# Fitting a minibinder to an arsenate reductase

The surface our binder covers is a single stretch of an arsenate reductase from Rhodanobacteraceae. It runs from a short helical turn through a loop and into a longer helix, mixing charged side chains with nonpolar ones such as proline and leucine. The 64-residue minibinder lays its first two helices across it.

Target sequence: MAEAAVLYGLAGTDACRKACAWLDRFGHAYRFVDTQRERPAPEALKAWAQAAGGWDALADRSGRAWKGLLPQRRNPESDPEWTLLIREHPGVLRQPLAVLADGTLLLGFTGGQYEKRFGKGRATA

Starting binder: QSDREAAVQAAFKRAESLLDKGKPSPQEIKSIQSRISFLERFGSPEDKEAIYELKQRFYNAINQ

Here is the predicted structure of the unmutated complex.
Amino acid sequence: MAEAAVLYGLAGTDACRKACAWLDRFGHAYRFVDTQRERPAPEALKAWAQAAGGWDALADRSGRAWKGLLPQRRNPESDPEWTLLIREHPGVLRQPLAVLADGTLLLGFTGGQYEKRFGKGRATA
Amino acid sequence: QSDREAAVQAAFKRAESLLDKGKPSPQEIKSIQSRISFLERFGSPEDKEAIYELKQRFYNAINQ
């Protein structure tokens, strides 16, 4: 029996609202974690970075949160530097970050990617 | 140890590791400079002497 997906991100953002609305519309179970209220643990962030193929895959370097960083924070080169940065500035994560039951990550939201992974969720009954 | 202390120690370790390899390449110089800049901004007062020593080690390495 597969566990529900968990989505991480800043609750007011357009991408997070769209992802949750999509999952609601097609009947998929999920839990949303607001990273402003509940900062991901350093070990969770490290696991996500490993699953994504590196820290650079997790970071949204084109976003406003990244562009607002002090210059000294824009070149982390170690796990602790990255975890500190993301826990202080959760908006630098590509969001929503969805952790599926099989450990797969989805970064950001598109309807096509969510359809591919979740299906449209048509009720069988 | 706090998240800030862990990041500070990692920055020291990274910079020292690069210097341990010998004369740093241009890319390694940028990495070491970035670590020093981070340490100067976010290190505690207790780190000041260690930061000074790291900087002296760095300057000596790039001047050989």
């Amino acid at each position: 029996m597969a566990e529900a997906a968990v989505l991480y991100g800043l609750a007011g953002t357009d991408a997070c609202r769209k992802a949750c609305a999509w999952l609601d519309r097609f009947g998929h179970a999920y839990r949303f974690v607001d990273t402003q209220r509940e900062r991901p643990a350093p070990e969770a962030l490290k696991a996500w970075a490993q699953a994504a193929g590196g820290w650079d895959a997790l970071a949204d370097r084109s976003g406003r949160a990244w562009k607002g960083l002090l210059p000294q924070r824009r070149n982390p080169e170690s796990d602790p530097e990255w975890t500190l940065l993301i826990r202080e500035h959760p908006g630098v994560l590509r969001q929503p970050l969805a952790v599926l039951a099989d450990g797969t990550l989805l970064l950001g939201f598109t309807g096509g990617q969510y359809e591919k992974r979740f299906g449209k969720g048509r009720a069988t009954a | 140890q706090s998240d800030r202390e862990a990041a500070v120690q990692a920055a020291f370790k990274r910079a020292e590791s690069l210097l341990d390899k010998g004369k740093p390449s241009p890319q390694e110089i940028k990495s070491i400079q970035s670590r020093i800049s981070f340490l100067e901004r976010f290190g505690s007062p207790e780190d000041k002497e260690a930061i000074y020593e790291l900087k002296q080690r760095f300057y000596n390495a790039i001047n050989q």

All structures and binding changes here are computed predictions, not experimental observations. Each variant is built on the baseline, the best design so far, and replaces it only if predicted to do better.

## The two contact helices

For A7L, predicted binding to the target is far lower. Ala7, on the binder's first helix, nestles against the target's Pro80, Glu81 and Leu84. With leucine, the model cannot place the binder reliably, which suggests that this spot has room for only a small side chain.

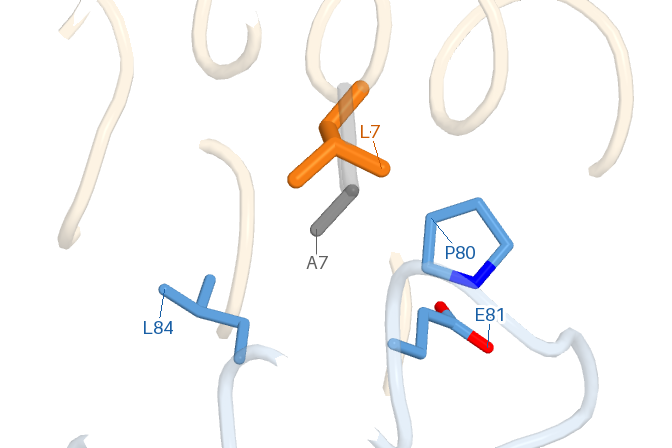
A7L beside target Pro80, Glu81 and Leu84, with the old side chain gray, the new one orange and target residues blue. Each close-up shows one of several predicted models, with close polar atoms joined by dashes; the discussion ignores those that don't recur across predictions.

Swap in R35K and F38T, both on the second helix, and the expected result is a much weaker binder. Arg35 hydrogen-bonds to the target's Asn75 backbone, leans on Glu77 and forms salt bridges with Glu77 and Glu81, while Phe38 rests on the target's Arg73. The variant has no dependable pose. Lysine keeps the charge, so trading a broad ring for little threonine is the likelier culprit, though this pair cannot prove it.

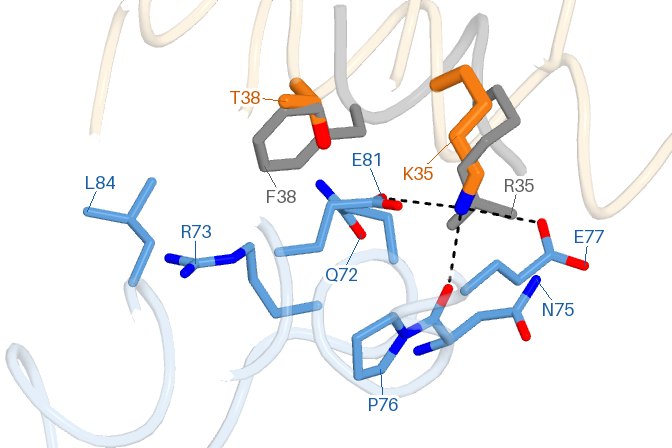
R35K and F38T with target Gln72, Arg73, Asn75, Pro76, Glu77, Glu81 and Leu84.

In the presence of R4Q and S31E, modelled binding appears greatly diminished. The binder's Arg4 only grazes the target's Leu84, but Ser31 hydrogen-bonds to the target's Glu77. A glutamate there would face another negative charge, one possible reason the variant finds no settled position.

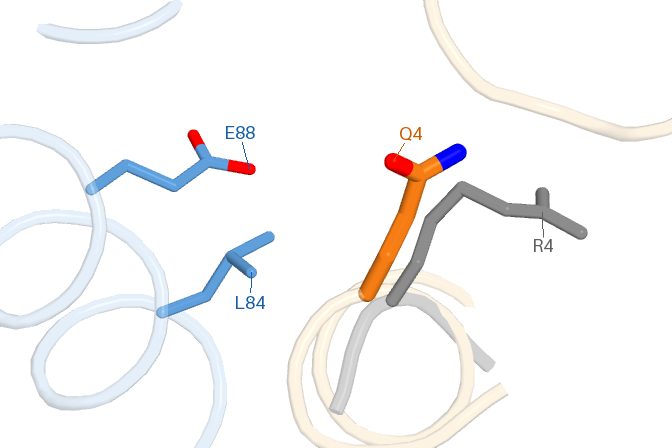
R4Q, laid onto the earlier pose, near target Leu84 and Glu88.

## Around the target's Glu77

Honestly, the S31K variant looks like a big step backward in the prediction. Lysine seems a natural partner for Glu77, yet replacing the serine and its hydrogen bond leaves the binder's placement uncertain. Positive charge alone is evidently not enough at position 31.

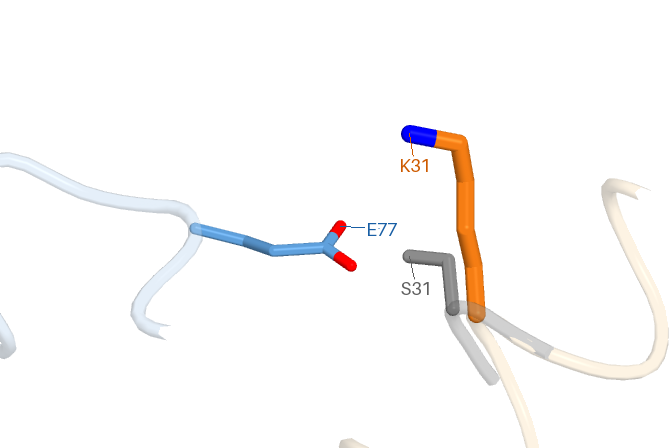
S31K next to target Glu77.

The model says R35V with S37A weakens the interface, and it offers no reliable pose. The binder's Ser37 merely brushes the target's Gln72. The likelier loss is Arg35, since valine has neither the reach nor the charge to serve Asn75, Glu77 and Glu81.

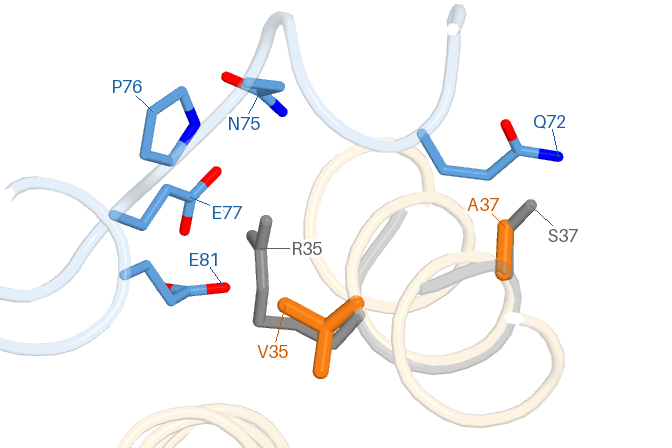
R35V and S37A, laid onto the earlier pose, with target Gln72, Asn75, Pro76, Glu77 and Glu81.

For R35W alone, computed binding is far lower, again without a clear docking position. Tryptophan is large and can donate a hydrogen bond, but it cannot form arginine's salt bridges. This acidic patch seems to need a positive charge at binder position 35.

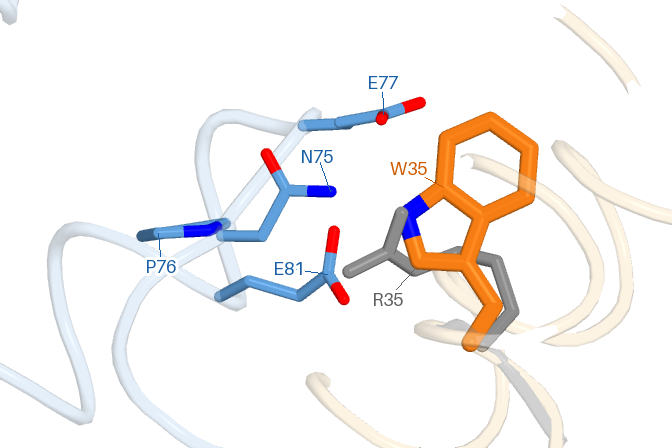
R35W, laid onto the earlier pose, with target Asn75, Pro76, Glu77 and Glu81.

## The end of the second helix and beyond

Swap in F42L and the design is predicted to be a stronger binder. Leucine sits against the target's Arg73 just as phenylalanine did, and the binder's Phe38 gains contact with Glu81. The smaller side chain may let the helix settle more snugly. F42L joins the baseline.

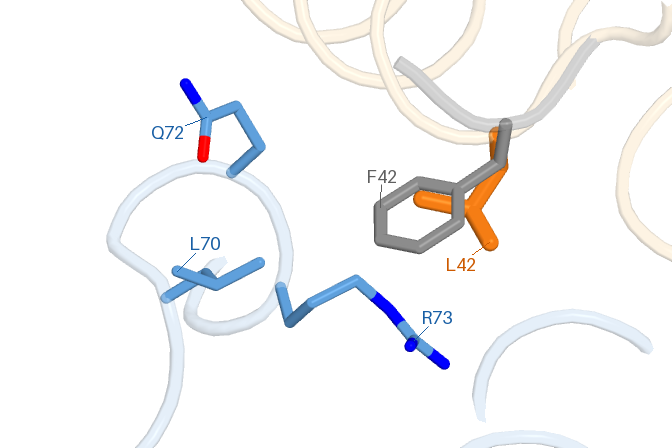
F42L with target Leu70, Gln72 and Arg73.

In the presence of E46S, predicted binding appears essentially unaffected. Position 46 lies on the binder's third helix, where neither glutamate nor serine keeps steady contact with the target. The baseline retains Glu46.

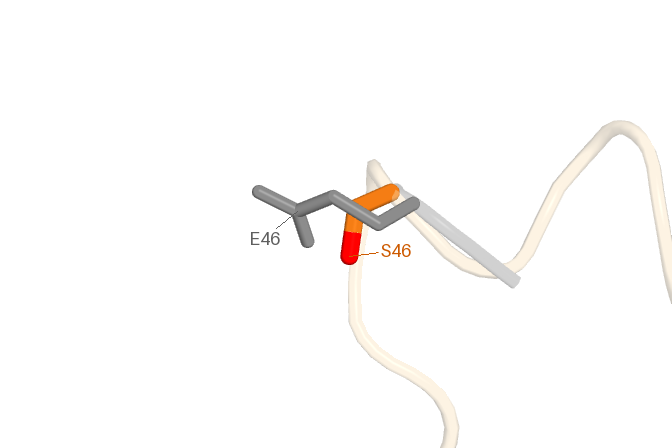
E46S, with no target residue close enough to be drawn.

## Polar contacts on both helices

Honestly, the S31Q and R35I variant looks like a major setback in the model. It alters Ser31's hydrogen bond partner role at Glu77 and removes the charge that Arg35 offers to Glu77 and Glu81. No convincing pose emerges, in keeping with the other uncharged replacements at 35, though glutamine's share is unknown.

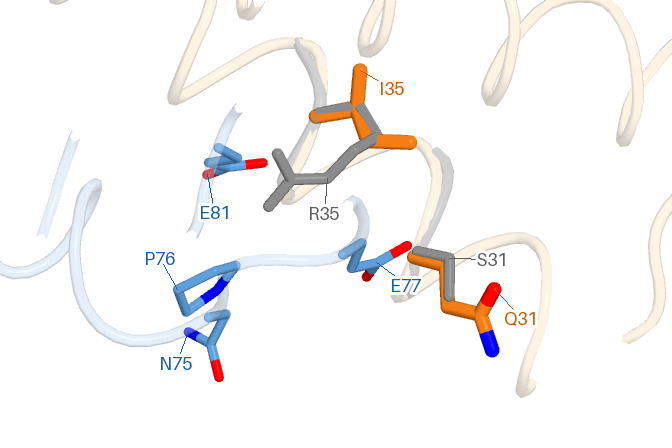
S31Q and R35I, laid onto the earlier pose, with target Asn75, Pro76, Glu77 and Glu81.

The model says D3N with R4Y severely weakens the interface, leaving the binder's position unresolved. Asp3, near the start of the first helix, forms a salt bridge with the target's Arg87 that neutral asparagine cannot reproduce. Tyrosine also puts a bulky ring where Arg4 skims Leu84, so either substitution could be responsible.

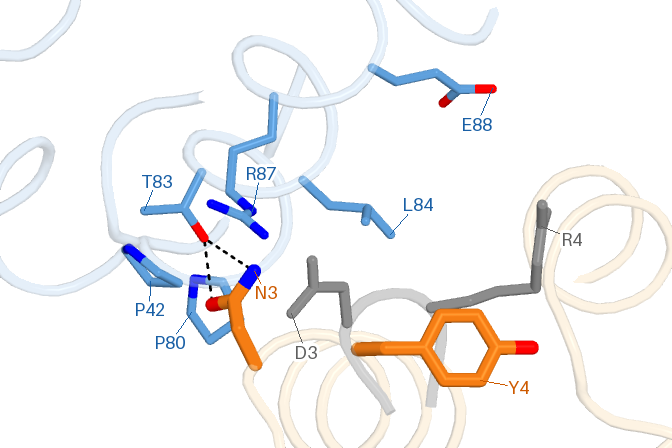
D3N and R4Y with target Pro42, Pro80, Thr83, Leu84, Arg87 and Glu88.

## Packing from Leu70 to Leu84

For R4I with F38M, predicted binding is lower. Isoleucine, like Arg4, hardly reaches Leu84. Methionine keeps Phe38's contact with Glu81 but loses Arg73, and the binder's Arg41 leaves the target's Leu70 and Gln72 to sit near the like-charged Arg73. New packing of binder Ala6 on Pro80 and Arg35 on Glu81 apparently fails to compensate.

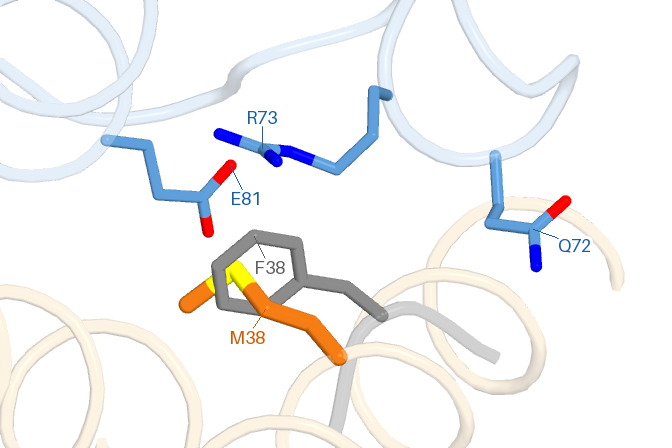
F38M with target Gln72, Arg73 and Glu81.

Swap in A10L and F38Y and the modelled binder ends up far weaker, with no trustworthy pose. Ala10, on the first helix, lies against the target's Pro80, and Phe38 spans Arg73 and Glu81. Both substitutions add bulk at existing contacts, so crowding at either is plausible.

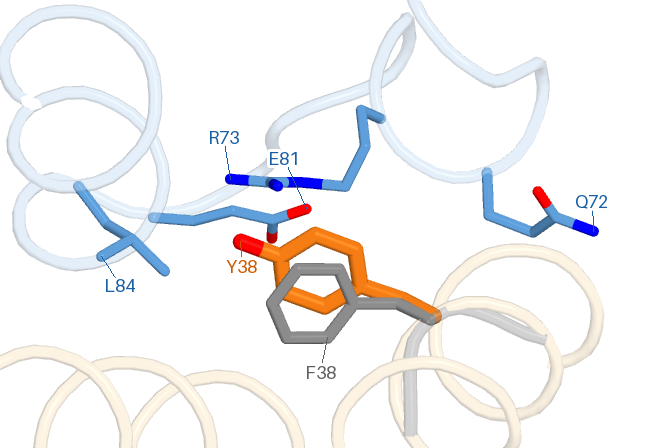
F38Y, laid onto the earlier pose, with target Gln72, Arg73, Glu81 and Leu84.

In the presence of R14S and R41S, computed binding appears sharply diminished. On the first helix, Arg14's salt bridge to Glu77 gives way to a glancing touch. On the second, Arg41's packing against Leu70 and Gln72 shrinks to a faint contact with Gln72. Serine seems too short for either job, although the two losses cannot be separated.

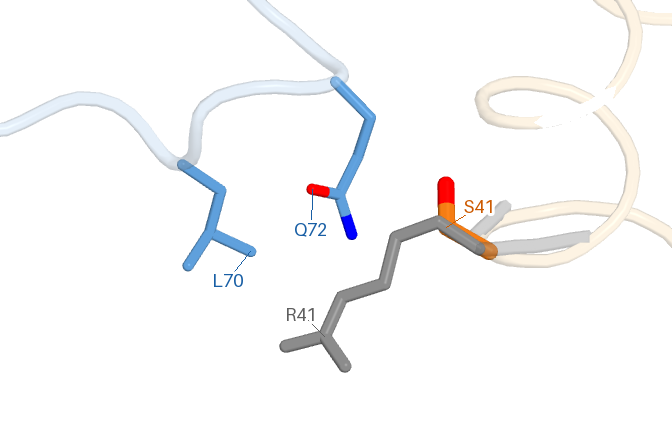
R41S with target Leu70 and Gln72.

## The acidic loop and Pro80

Honestly, the R35K variant looks like a wash in the prediction. Lysine preserves the Asn75 backbone hydrogen bond, the packing on Glu77 and the salt bridges to Glu77 and Glu81. Elsewhere, the binder's Ala6 gains Pro80 while its Phe38 loses Glu81. The baseline keeps Arg35, but this tolerance points toward F38T as the trouble in the earlier pair, albeit on a different baseline.

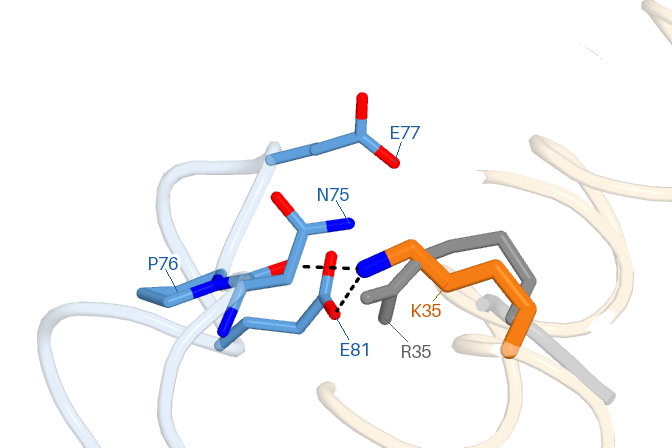
R35K with target Asn75, Pro76, Glu77 and Glu81.

The model says S31E with S37E greatly weakens the interface, and it cannot settle on a pose. Ser31's hydrogen bond to Glu77 is traded for probable repulsion, and another acid replaces the serine skirting Gln72. Both variants containing Glu31 fare badly, though neither isolates it.

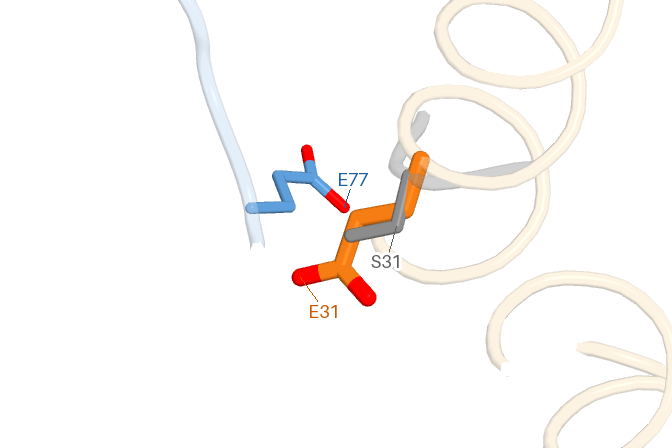
S31E next to target Glu77.

For A6V with S37A, predicted binding is higher. On the first helix, valine turns Ala6's slight touch on Pro80 into proper packing, a good match for proline's nonpolar ring. Ala37 stays as marginal to Gln72 as serine was. The contacts hint at valine, but alanine could also help by stabilizing its helix. Both enter the baseline.

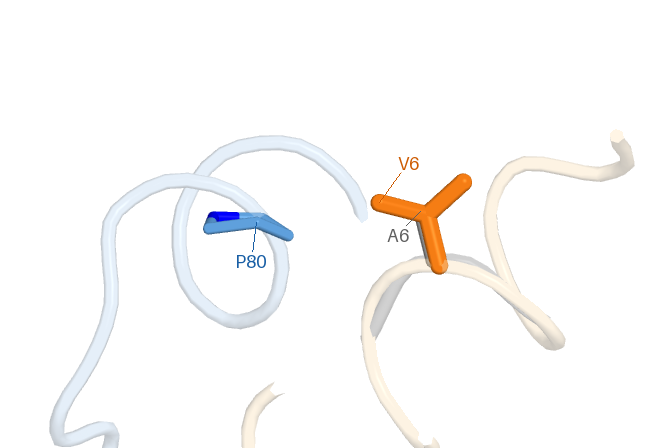
A6V next to target Pro80.

Swap in R14V and S31R and the binder is expected to be stronger. Val14 gives up the salt bridge and scarcely meets Glu77, while Arg31 replaces serine's hydrogen bond with packing and a salt bridge to that same glutamate. The charge pairing effectively moves to the second helix. Arginine may succeed where lysine did not because of its broader charged group, or because Arg14 no longer competes for Glu77. Both substitutions are kept.

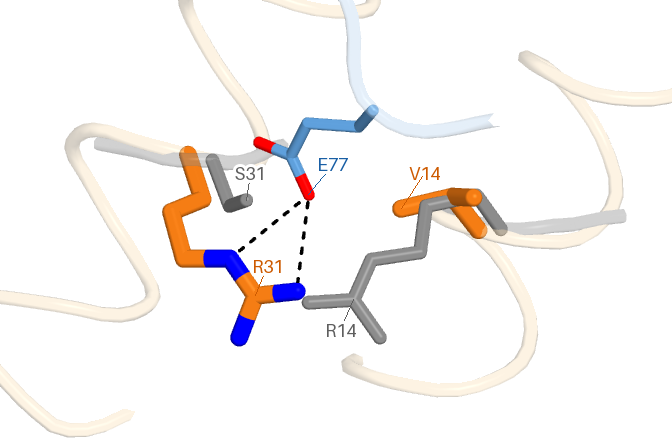
R14V and S31R with target Glu77.

## What this surface wants

The best design overall carries A6V, R14V, S31R, S37A and F42L. It is predicted to bind far better than the starting design, with a confidently modelled interface.

Final binder: QSDREVAVQAAFKVAESLLDKGKPSPQEIKRIQSRIAFLERLGSPEDKEAIYELKQRFYNAINQ

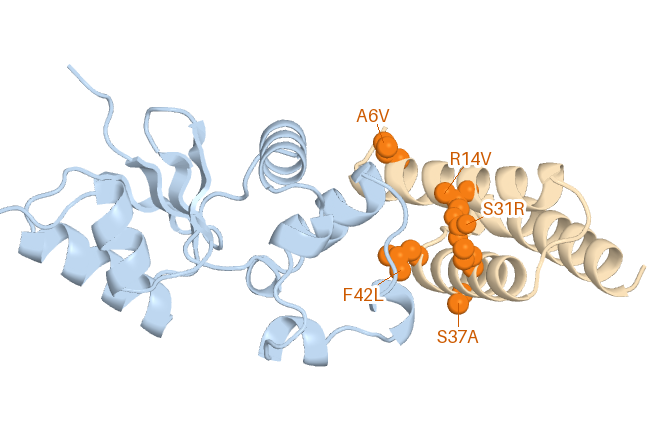
The final complex, with the target pale blue, the binder pale orange and side chains that differ from the start as orange spheres.

The predictions favor a long, positive side chain at binder position 35, arginine or lysine, to engage the target's Asn75 backbone, Glu77 and Glu81. They also favor another arginine on Glu77, best placed at 31 with valine at 14. At the start of the first helix, the final model pairs binder Asp3 with target Arg87 and binder Arg4 with target Glu88.

Around the target's Pro80, the preference is for compact nonpolar residues: valine at binder position 6 and alanine at 7 and 10. On the second helix, it is for Phe38 against Arg73 and Glu81, Leu42 against Arg73, and a long Arg41 across Leu70 and Gln72.

The predictions argue against leucine at 7, uncharged residues at 35, and lysine at 31 while Arg14 remains. With less certainty, because these come from paired substitutions, they also discourage glutamate at 31, extra bulk at 10, replacing Phe38, shortening Arg41 and removing the charges at 3 and 4.